# Nanobody mutations at the surface of a small CPxCG-related zinc finger protein

The target is a small CPxCG-related zinc finger protein from Actinomycetes.

Target sequence: MGEDWRLTGQEASLVGRPLRLARWVPYRPGWDHDHCEFCWAEISDDETSHADFSEAWVTADDNRTWVCPACFDDFRGRFGWTIVT

Starting nanobody, numbered sequentially along the chain: QVQLVESGGGLVQAGGSLRLSCAVSGRTSSIRILGWFRQAPGKEREFVAGITVKDGFTYVADSAKGRFTISRDNAKNSVYLQMDSLKPEDTALYYCAAIEYSFGGSSSKLIIEIYWGQGTQVTVSS

Structure prediction before any mutation:
């Protein structure tokens, strides 16, 4: 029921993108968290903020879009992400 | 357990607007996302829009982008779906949903449970 509710049209922006596994850092000063693009789990650097992850996959070309490890595993085949090390 | 009660559905002409409401009560401490799904006859239930409980981040499915807006009123424990520019293909039973998930601490394994309201019918006539 509601299988893969996380898929809401991201193909237009994310197919084939380069991703790197990274510890979360603020995009700019004052930025204190991000969300997984698919499940919206919180990604930030502090467990006291109830972050779900402090390390996750980020688009390597612009460092703007985050994908949690669970959604990376679930969707990497569908989206054909390139791994950057 | 969380309880979800929808209201605001009805019959509207194409191009019209409706606002759905969802009253949220019961156990909510583990709920991460409140949202709306819909199910048209003969189709699978599909995600429409969601809002994160902690920080109010919103997401709207492509089929509704630019036309539907989700919002939340914490004082009333309510979630709303403003539906504008309605089309006949928006005809469906609309469900409020509460989504609970966890990752077993640092685990990469996502665990999802979805709790449903009873639904409210939206019918868009041509």
């Amino acid at each position: 029921m509601g299988e893969d509710w996380r898929l809401t049209g991201q193909e237009a922006s994310l197919v084939g993108r380069p991703l790197r596994l990274a510890r979360w850092v603020p995009y700019r000063p004052g930025w204190d968290h991000d969300h997984c693009e698919f499940c919206w789990a919180e990604i930030s650097d502090d467990e006291t903020s109830h972050a779900d992850f402090s390390e996750a996959w980020v688009t390597a070309d612009d460092n703007r879009t985050w994908v949690c490890p669970a959604c990376f595993d679930d969707f990497r085949g569908r989206f054909g992400w390139t791994i950057v090390t | 357990q969380v309880q979800l009660v929808e209201s605001g559905g009805g019959l509207v002409q194409a191009g019209g607007s409706l606002r759905l409401s969802c009253a949220v009560s019961g156990r909510t401490s583990s709920i991460r996302i409140l949202g709306w799904f819909r199910q048209a006859p003969g189709k699978e239930r599909e995600f429409v829009a969601g809002i994160t409980v902690k920080d109010g981040f919103t997401y709207v499915a492509d089929s509704a982008k630019g036309r539907f807006t989700i919002s939340r009123d914490n004082a009333k424990n309510s979630v709303y779906l403003q539906m504008d520019s309605l089309k006949p293909e928006d005809t469906a039973l609309y469900y409020c949903a509460a989504i609970e998930y966890s990752f077993g601490g640092s685990s990469s394994k996502l665990i999802i449970e979805i709790y449903w309201g009873q639904g409210t019918q939206v019918t868009v006539s041509s």

None of these binders has been made or assayed, so all structures and effects on binding are computed predictions.

## p.Thr52Asn + p.Phe103Met

Binder Thr52, in CDR2, rests against target Trp40, while Phe103, in CDR3, contacts target Asp52 and Phe53. The double mutant scores level with the starting nanobody, which remains the parent sequence. Asn52 trades the Trp40 contact for a hydrogen bond to target His35. Met103 keeps only Phe53, which binder Leu110 now also reaches. Gains and losses may cancel, but the two mutations cannot be judged separately.

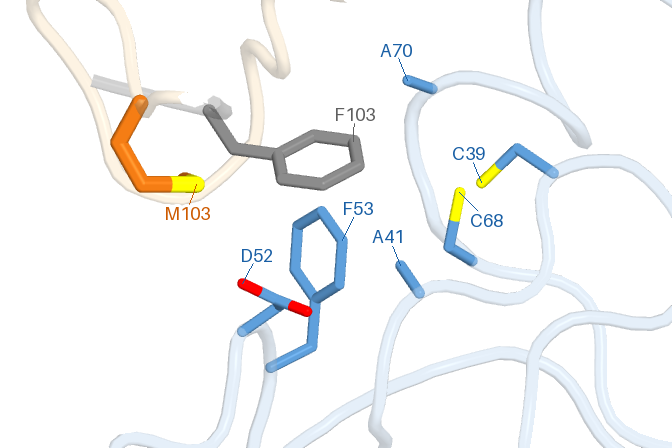
p.Phe103Met with target Cys39, Ala41, Asp52, Phe53, Cys68 and Ala70; close-ups show the old side chain in gray, the new one in orange and target residues in blue. These views use one predicted model apiece and draw its polar contacts as dashes; the description keeps to bonds found in a majority of the models.

## p.Phe57Tyr

Phe57 in the binder's CDR2 lies against two strand residues of the target, His35 and Trp40. Adding a hydroxyl leaves predicted affinity about the same, and the mutation is not kept. Tyr57 holds His35 but loses Trp40, apparently at little cost.

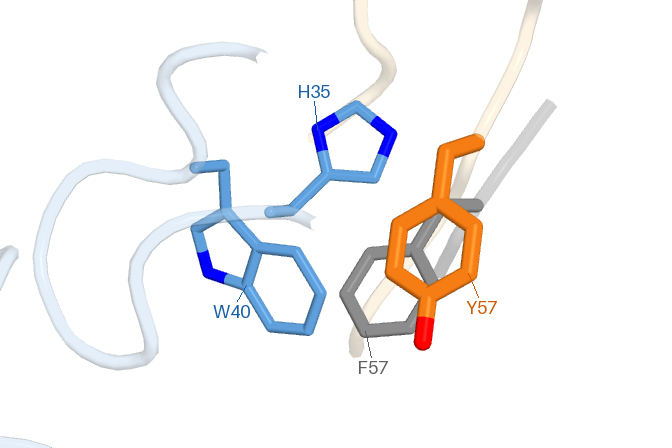
p.Phe57Tyr with target His35 and Trp40.

## p.Arg32Leu

Binder Arg32, in CDR1, forms a salt bridge with Asp52 in a target loop. With leucine here, predicted affinity falls, and arginine stays. The mutant cannot be placed reliably on the target, so its contacts are unknown. Leucine has no charge to pair with a carboxylate, and loss of that pairing is a plausible cause.

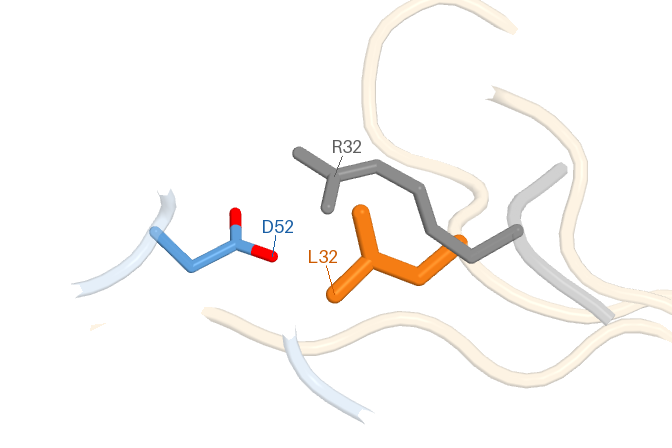
p.Arg32Leu with target Asp52.

## p.Ser107Tyr

Ser107 in the binder's CDR3 only grazes target Phe53. The tyrosine mutant scores above the parent sequence and replaces it. Tyr107 settles against Phe53, and two other contacts appear: binder Ile33 with target Trp5, and binder Phe103 with target Cys39. An aromatic ring probably covers nonpolar surface that serine is too small to reach.

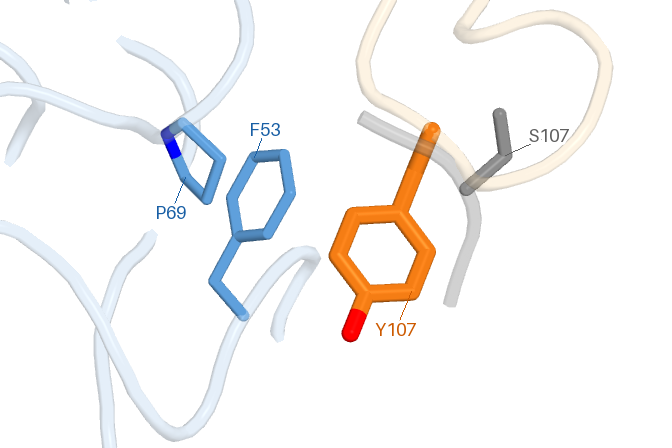
p.Ser107Tyr with target Phe53 and Pro69.

## p.Tyr101Asp

Binder Tyr101, in CDR3, sits against target Trp5 and Cys39 and hydrogen-bonds to the backbone of target Cys39 and Ala41. Aspartate scores below the parent sequence and is dropped.

Asp101 retains only a faint contact with Trp5, and the disturbance spreads. Binder Arg32 gives up its salt bridge to target Asp52 for a hydrogen bond to the Cys39 backbone. Binder Phe103 and Leu110 lose target Ala70 and Arg6, respectively, and binder Lys109 comes near the similarly charged Arg6. A short, charged side chain seems unable to fill the space left by the ring.

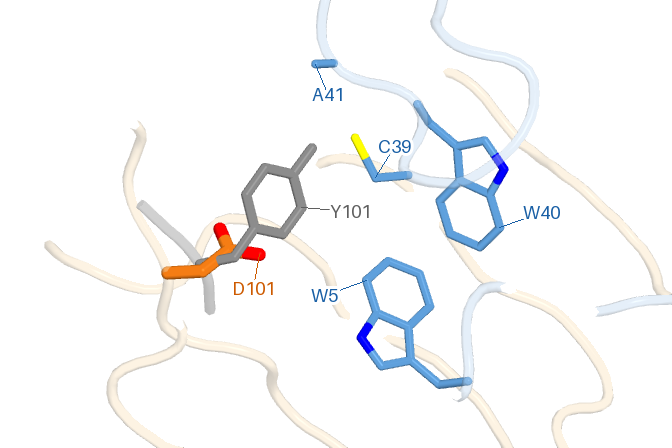
p.Tyr101Asp with target Trp5, Cys39, Trp40 and Ala41.

## p.Phe57Leu + p.Tyr101Val

Two binder rings become aliphatic side chains: Phe57, which contacts target His35 and Trp40, and Tyr101, which engages target Trp5, Cys39 and Ala41. Predicted affinity falls, so both rings are retained. Leu57 reaches only His35, Val101 makes no lasting contact, and binder Tyr59 loses its hold on target Thr8. The result is consistent with a need for a large ring at 101, although Leu57 may share the responsibility.

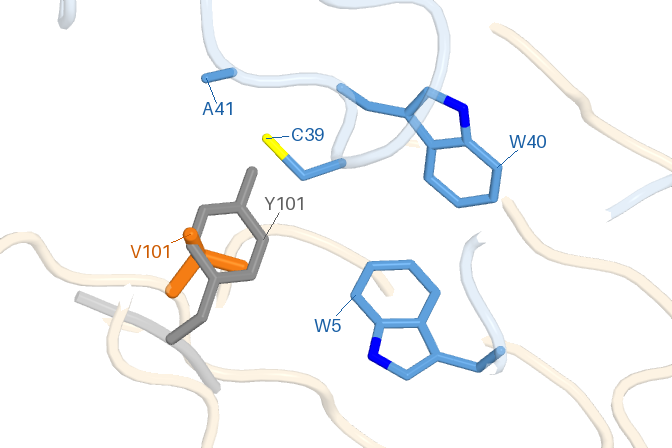
p.Tyr101Val with target Trp5, Cys39, Trp40 and Ala41.

## p.Tyr59Arg

In the parent sequence, CDR2 residue Tyr59 hydrogen-bonds to target Thr8 and lies against both Thr8 and Trp40. Predicted affinity rises with arginine, and the mutation is carried forward. Arg59 leaves Thr8, keeps Trp40 and forms a salt bridge with Glu37 in a target loop. The likely advantage is that one long side chain can both lie along the indole and deliver a positive charge to the carboxylate.

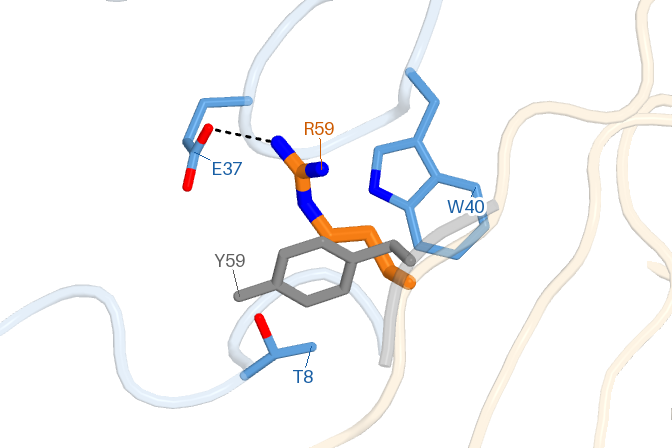
p.Tyr59Arg with target Thr8, Glu37 and Trp40.

## p.Phe57Tyr with Arg59 present

Binder Phe57 still contacts target His35 and Trp40, now in a parent sequence carrying Tyr107 and Arg59. The tyrosine mutant scores about the same and is set aside. This time it preserves both contacts, but its hydroxyl finds no hydrogen-bond partner on the target.

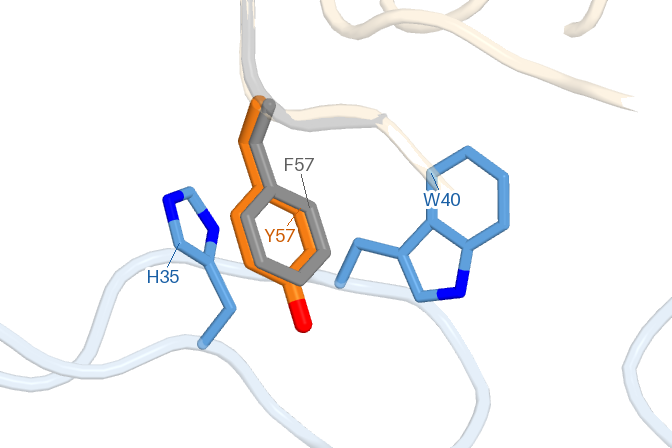
p.Phe57Tyr with target His35 and Trp40.

## p.Gly50Met

Gly50, in the binder's CDR2, makes marginal contact with target Trp40. The methionine mutant scores below the parent sequence, which keeps its glycine. Despite its length, Met50 also only brushes Trp40. Binder Lys54 gains a hydrogen bond to the backbone of target His50, but framework residue Phe47 loses its contact with Trp40. The added bulk may disturb the fit of the binder residues around this tryptophan.

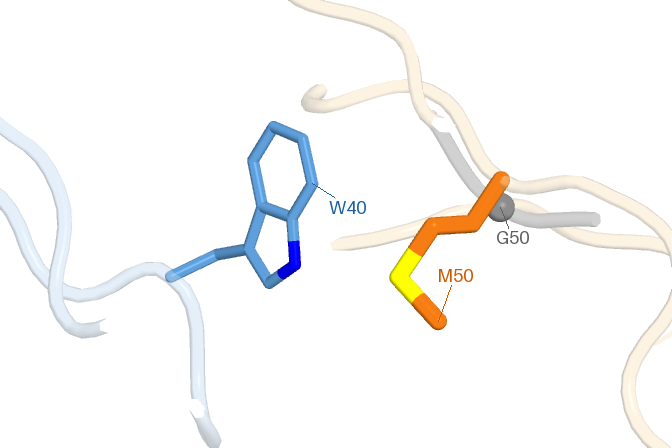
p.Gly50Met with target Trp40.

## p.Leu110Glu + p.Ile112Trp

These two CDR3 positions face the target's N-terminal loop, with Leu110 against Arg6 and Ile112 against Trp5. Predicted affinity is essentially unchanged, and neither mutation is adopted.

Glu110 has no stable partner, whereas Trp112 spans Trp5 and Arg6. Elsewhere, binder Val60 forms a backbone hydrogen bond with target Gln10, binder Tyr107 meets target Pro69, and binder Lys109 forms a salt bridge with target Asp74. These additions may offset the lost leucine contact, but more contacts evidently need not mean tighter predicted binding.

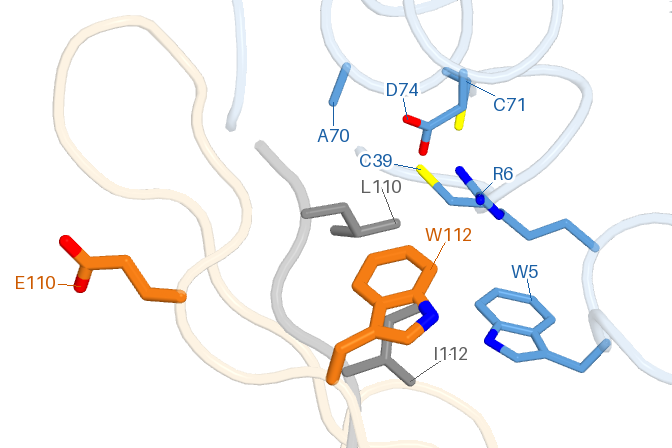
p.Leu110Glu + p.Ile112Trp with target Trp5, Arg6, Cys39, Ala70, Cys71 and Asp74.

## p.Leu110Ile

Binder Leu110, which contacts target Arg6, is exchanged for its isomer. The mutant scores above the parent sequence and takes its place. Ile110 lies against target Cys39, while binder Ile112 picks up Arg6. Because size and hydrophobicity hardly change, the gain probably comes from shape, with the β-branched side chain fitting better beside Cys39.

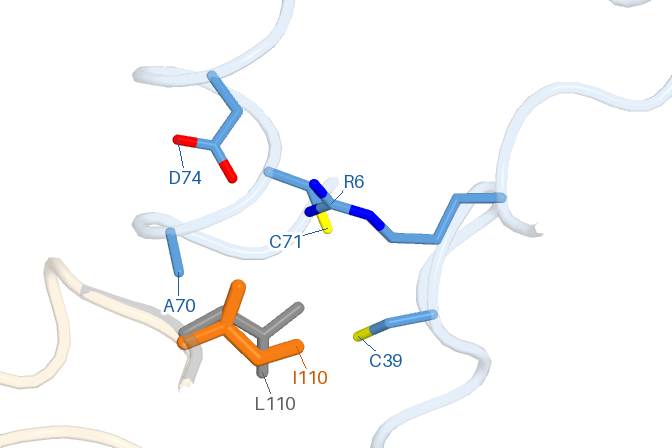
p.Leu110Ile with target Arg6, Cys39, Ala70, Cys71 and Asp74.

## p.Tyr101Phe

This mutation removes the hydroxyl from binder Tyr101, the residue that touches target Trp5 and Cys39 and hydrogen-bonds to the Cys39 and Ala41 backbone. Predicted affinity holds steady, and tyrosine stays. Phe101 rests against Ala41 without either hydrogen bond. Set beside the aspartate and valine mutants, this suggests that the ring matters more than the hydrogen bonds.

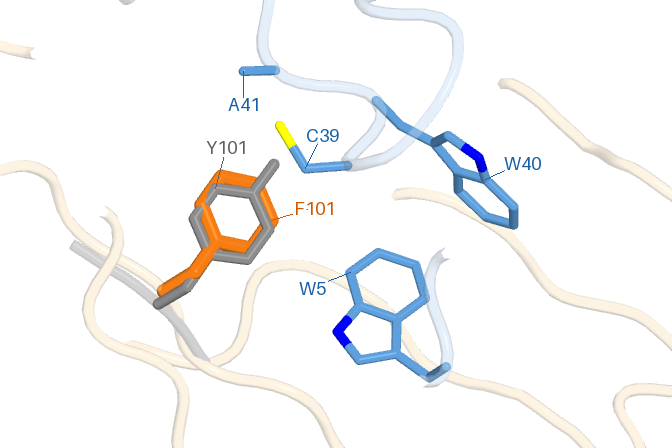
p.Tyr101Phe with target Trp5, Cys39, Trp40 and Ala41.

## p.Ser108Thr

Binder Ser108, in CDR3, skims Ala70 and Asp73 on a target helix. Threonine scores on a par with serine and is not retained. Its contact with both residues is just as light, so an extra methyl group appears to add little here.

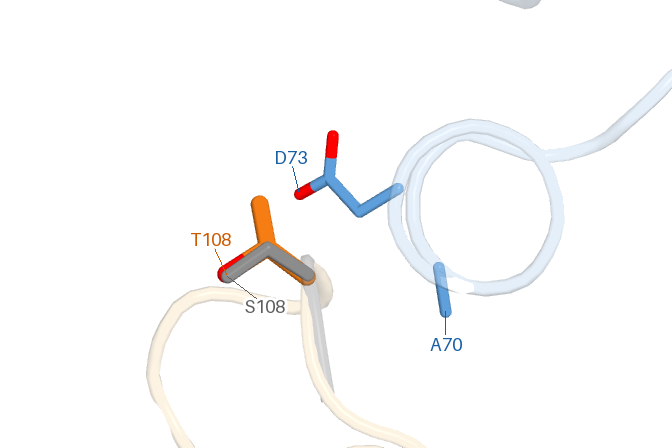
p.Ser108Thr with target Ala70 and Asp73.

## p.Tyr107Phe

The ring of binder Tyr107 lies against target Phe53. Removing its hydroxyl has no clear effect on predicted affinity, and the parent sequence stands. Phe107 keeps Phe53 and adds a hydrogen bond between its own backbone and that of target Ala70. The earlier gain over serine therefore seems to come from the ring.

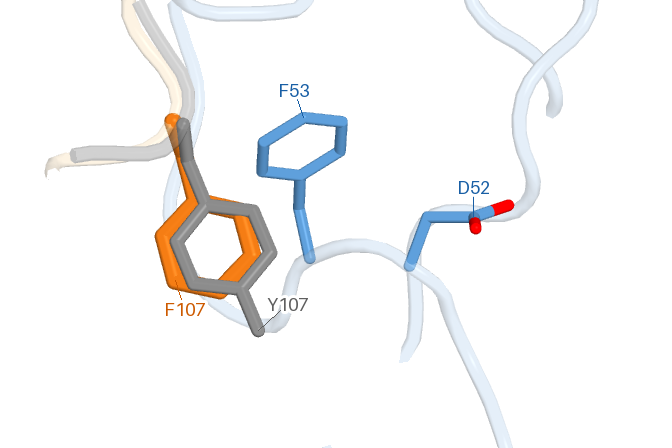
p.Tyr107Phe with target Asp52 and Phe53.

## p.Arg59Lys

Binder Arg59 pairs with target Glu37 and lies along target Trp40. The lysine mutant scores much like the parent sequence, so arginine remains. Lys59 reproduces both interactions and also hydrogen-bonds to the Glu37 backbone. This supports a preference for a long, positively charged side chain, with no special need for a guanidinium group.

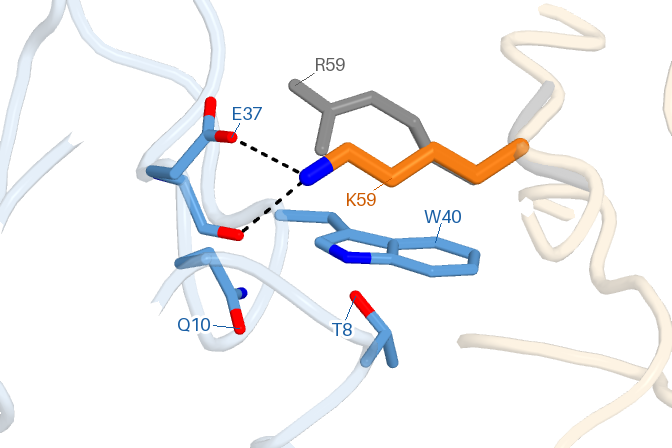
p.Arg59Lys with target Thr8, Gln10, Glu37 and Trp40.

## p.Ser102Arg + p.Ile112Tyr

In the binder's CDR3, Ser102 has no persistent target contact, while Ile112 touches target Trp5 and Arg6. Predicted affinity rises, and the double mutant becomes the parent sequence.

Arg102 likewise has no regular partner, and Tyr112 contacts Trp5 alone. Binder Ile110 gains Arg6 and binder Phe103 gains target Cys68, although framework residue Glu44 now lies near another negative charge, target Glu3. Aromatic contact with Trp5 could help, as could added positive charge near an acidic target, but neither mutation is examined alone.

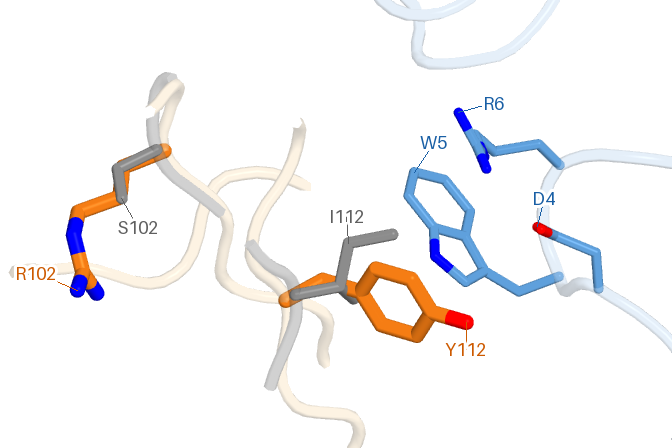
p.Ser102Arg + p.Ile112Tyr with target Asp4, Trp5 and Arg6.

## p.Phe57Tyr + p.Ser106Asp

Binder Phe57 contacts target His35 and Trp40, whereas Ser106 in CDR3 makes no consistent contact. The pair scores level with the parent sequence and is not carried forward. Tyr57 keeps both partners, and Asp106 finds none. Binder Glu44 is no longer near target Glu3, without any net benefit.

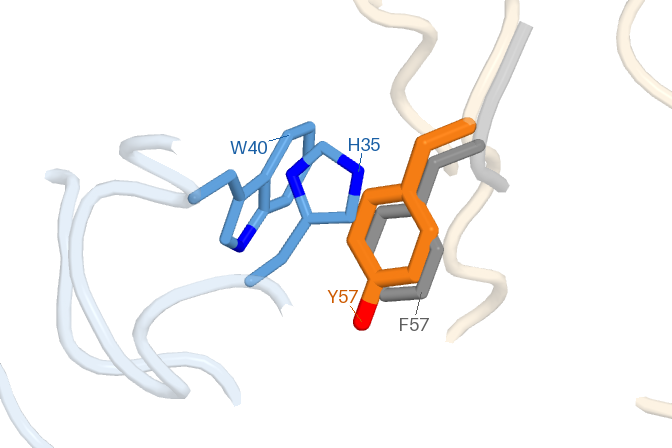
p.Phe57Tyr with target His35 and Trp40.

## p.Ile31Val

Ile31, in the binder's CDR1, has no sustained contact with the target. Shortening it to valine leaves predicted affinity much as it was, and isoleucine is kept. Val31 also stays clear of the target, which probably explains the tolerance. Binder Glu44 again separates from target Glu3.

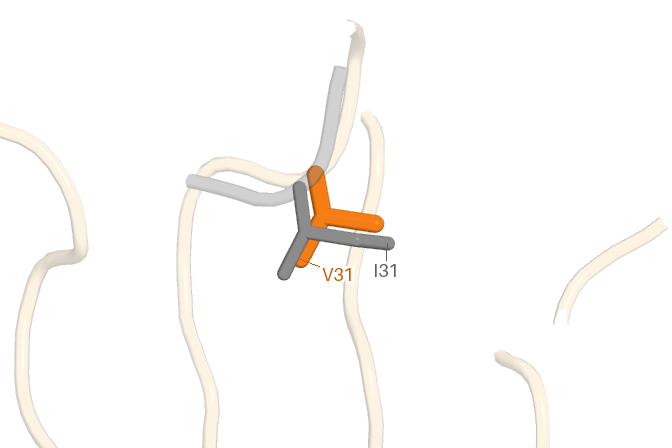
p.Ile31Val, with no target residue near enough to be drawn.

## p.Phe57Tyr with Arg102 and Tyr112 present

Binder Phe57, still against target His35 and Trp40, is now mutated alone in the current parent sequence. The mutant scores about the same, and phenylalanine remains. Tyr57 preserves both contacts, so the two rings appear interchangeable. Binder Glu44 once more moves away from target Glu3, suggesting that this like-charge approach is variable and of little consequence.

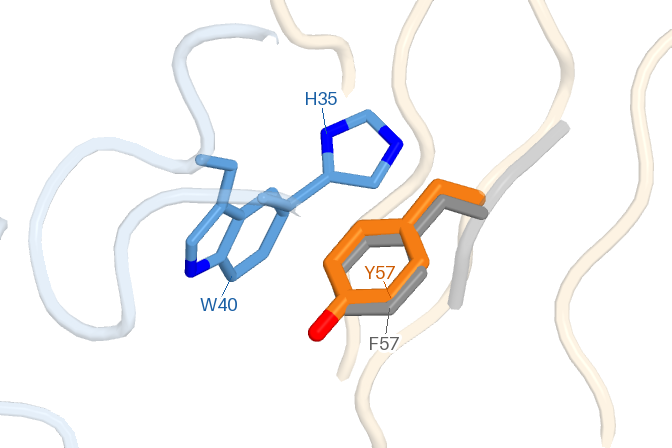
p.Phe57Tyr with target His35 and Trp40.

## The resulting nanobody and the target's preferences

The best design carries p.Tyr59Arg + p.Ser102Arg + p.Ser107Tyr + p.Leu110Ile + p.Ile112Tyr. It scores far above the starting nanobody, and its interface is predicted with confidence.

Resulting sequence: QVQLVESGGGLVQAGGSLRLSCAVSGRTSSIRILGWFRQAPGKEREFVAGITVKDGFTRVADSAKGRFTISRDNAKNSVYLQMDSLKPEDTALYYCAAIEYRFGGSYSKIIYEIYWGQGTQVTVSS

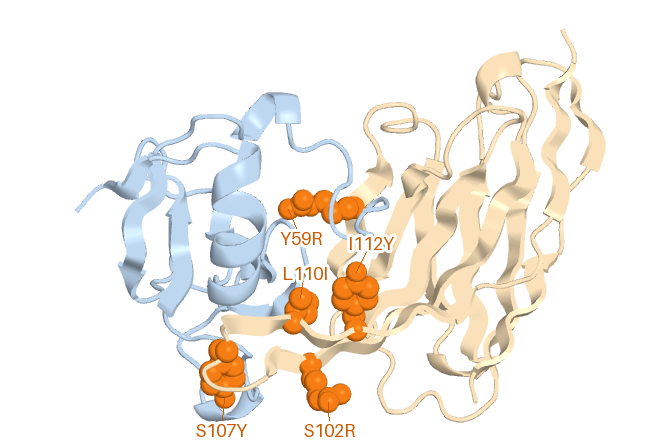
The whole complex, with the target in pale blue, the binder in pale orange and the side chains that differ from the start as orange spheres.

The predictions favor a binder that covers the target's aromatic residues with rings and other nonpolar groups. Target Trp5 is met by binder Ile33, Ile99, Tyr101, Tyr112 and Ile114, and target Trp40 by binder Ile33, Phe47, Thr52, Phe57 and Arg59. Binder Phe103 spans target Cys39, Ala41, Asp52, Phe53, Cys68 and Ala70. A ring is favored at binder position 101 and at 107, opposite target Phe53; tyrosine and phenylalanine serve about equally at both, as they do at 57. Isoleucine is preferred to leucine at 110, beside target Arg6 and Cys39. Arg102 and Tyr112 are supported only as a pair.

The models also favor positive charges opposite the target's carboxylates: binder Arg32 for target Asp52, and arginine or lysine at 59 for target Glu37. Binder Lys54 pairs with target Glu42, and binder Asp55 hydrogen-bonds to target His33 and His35, though neither position is varied here.

Conservative changes at binder positions 31 and 108, which make little or no contact, offer no predicted gain. The changes to avoid, on these predictions, are replacing Arg32 with a nonpolar residue such as leucine, exchanging the ring at 101 for a short side chain, and putting a bulky residue such as methionine at Gly50 beside target Trp40.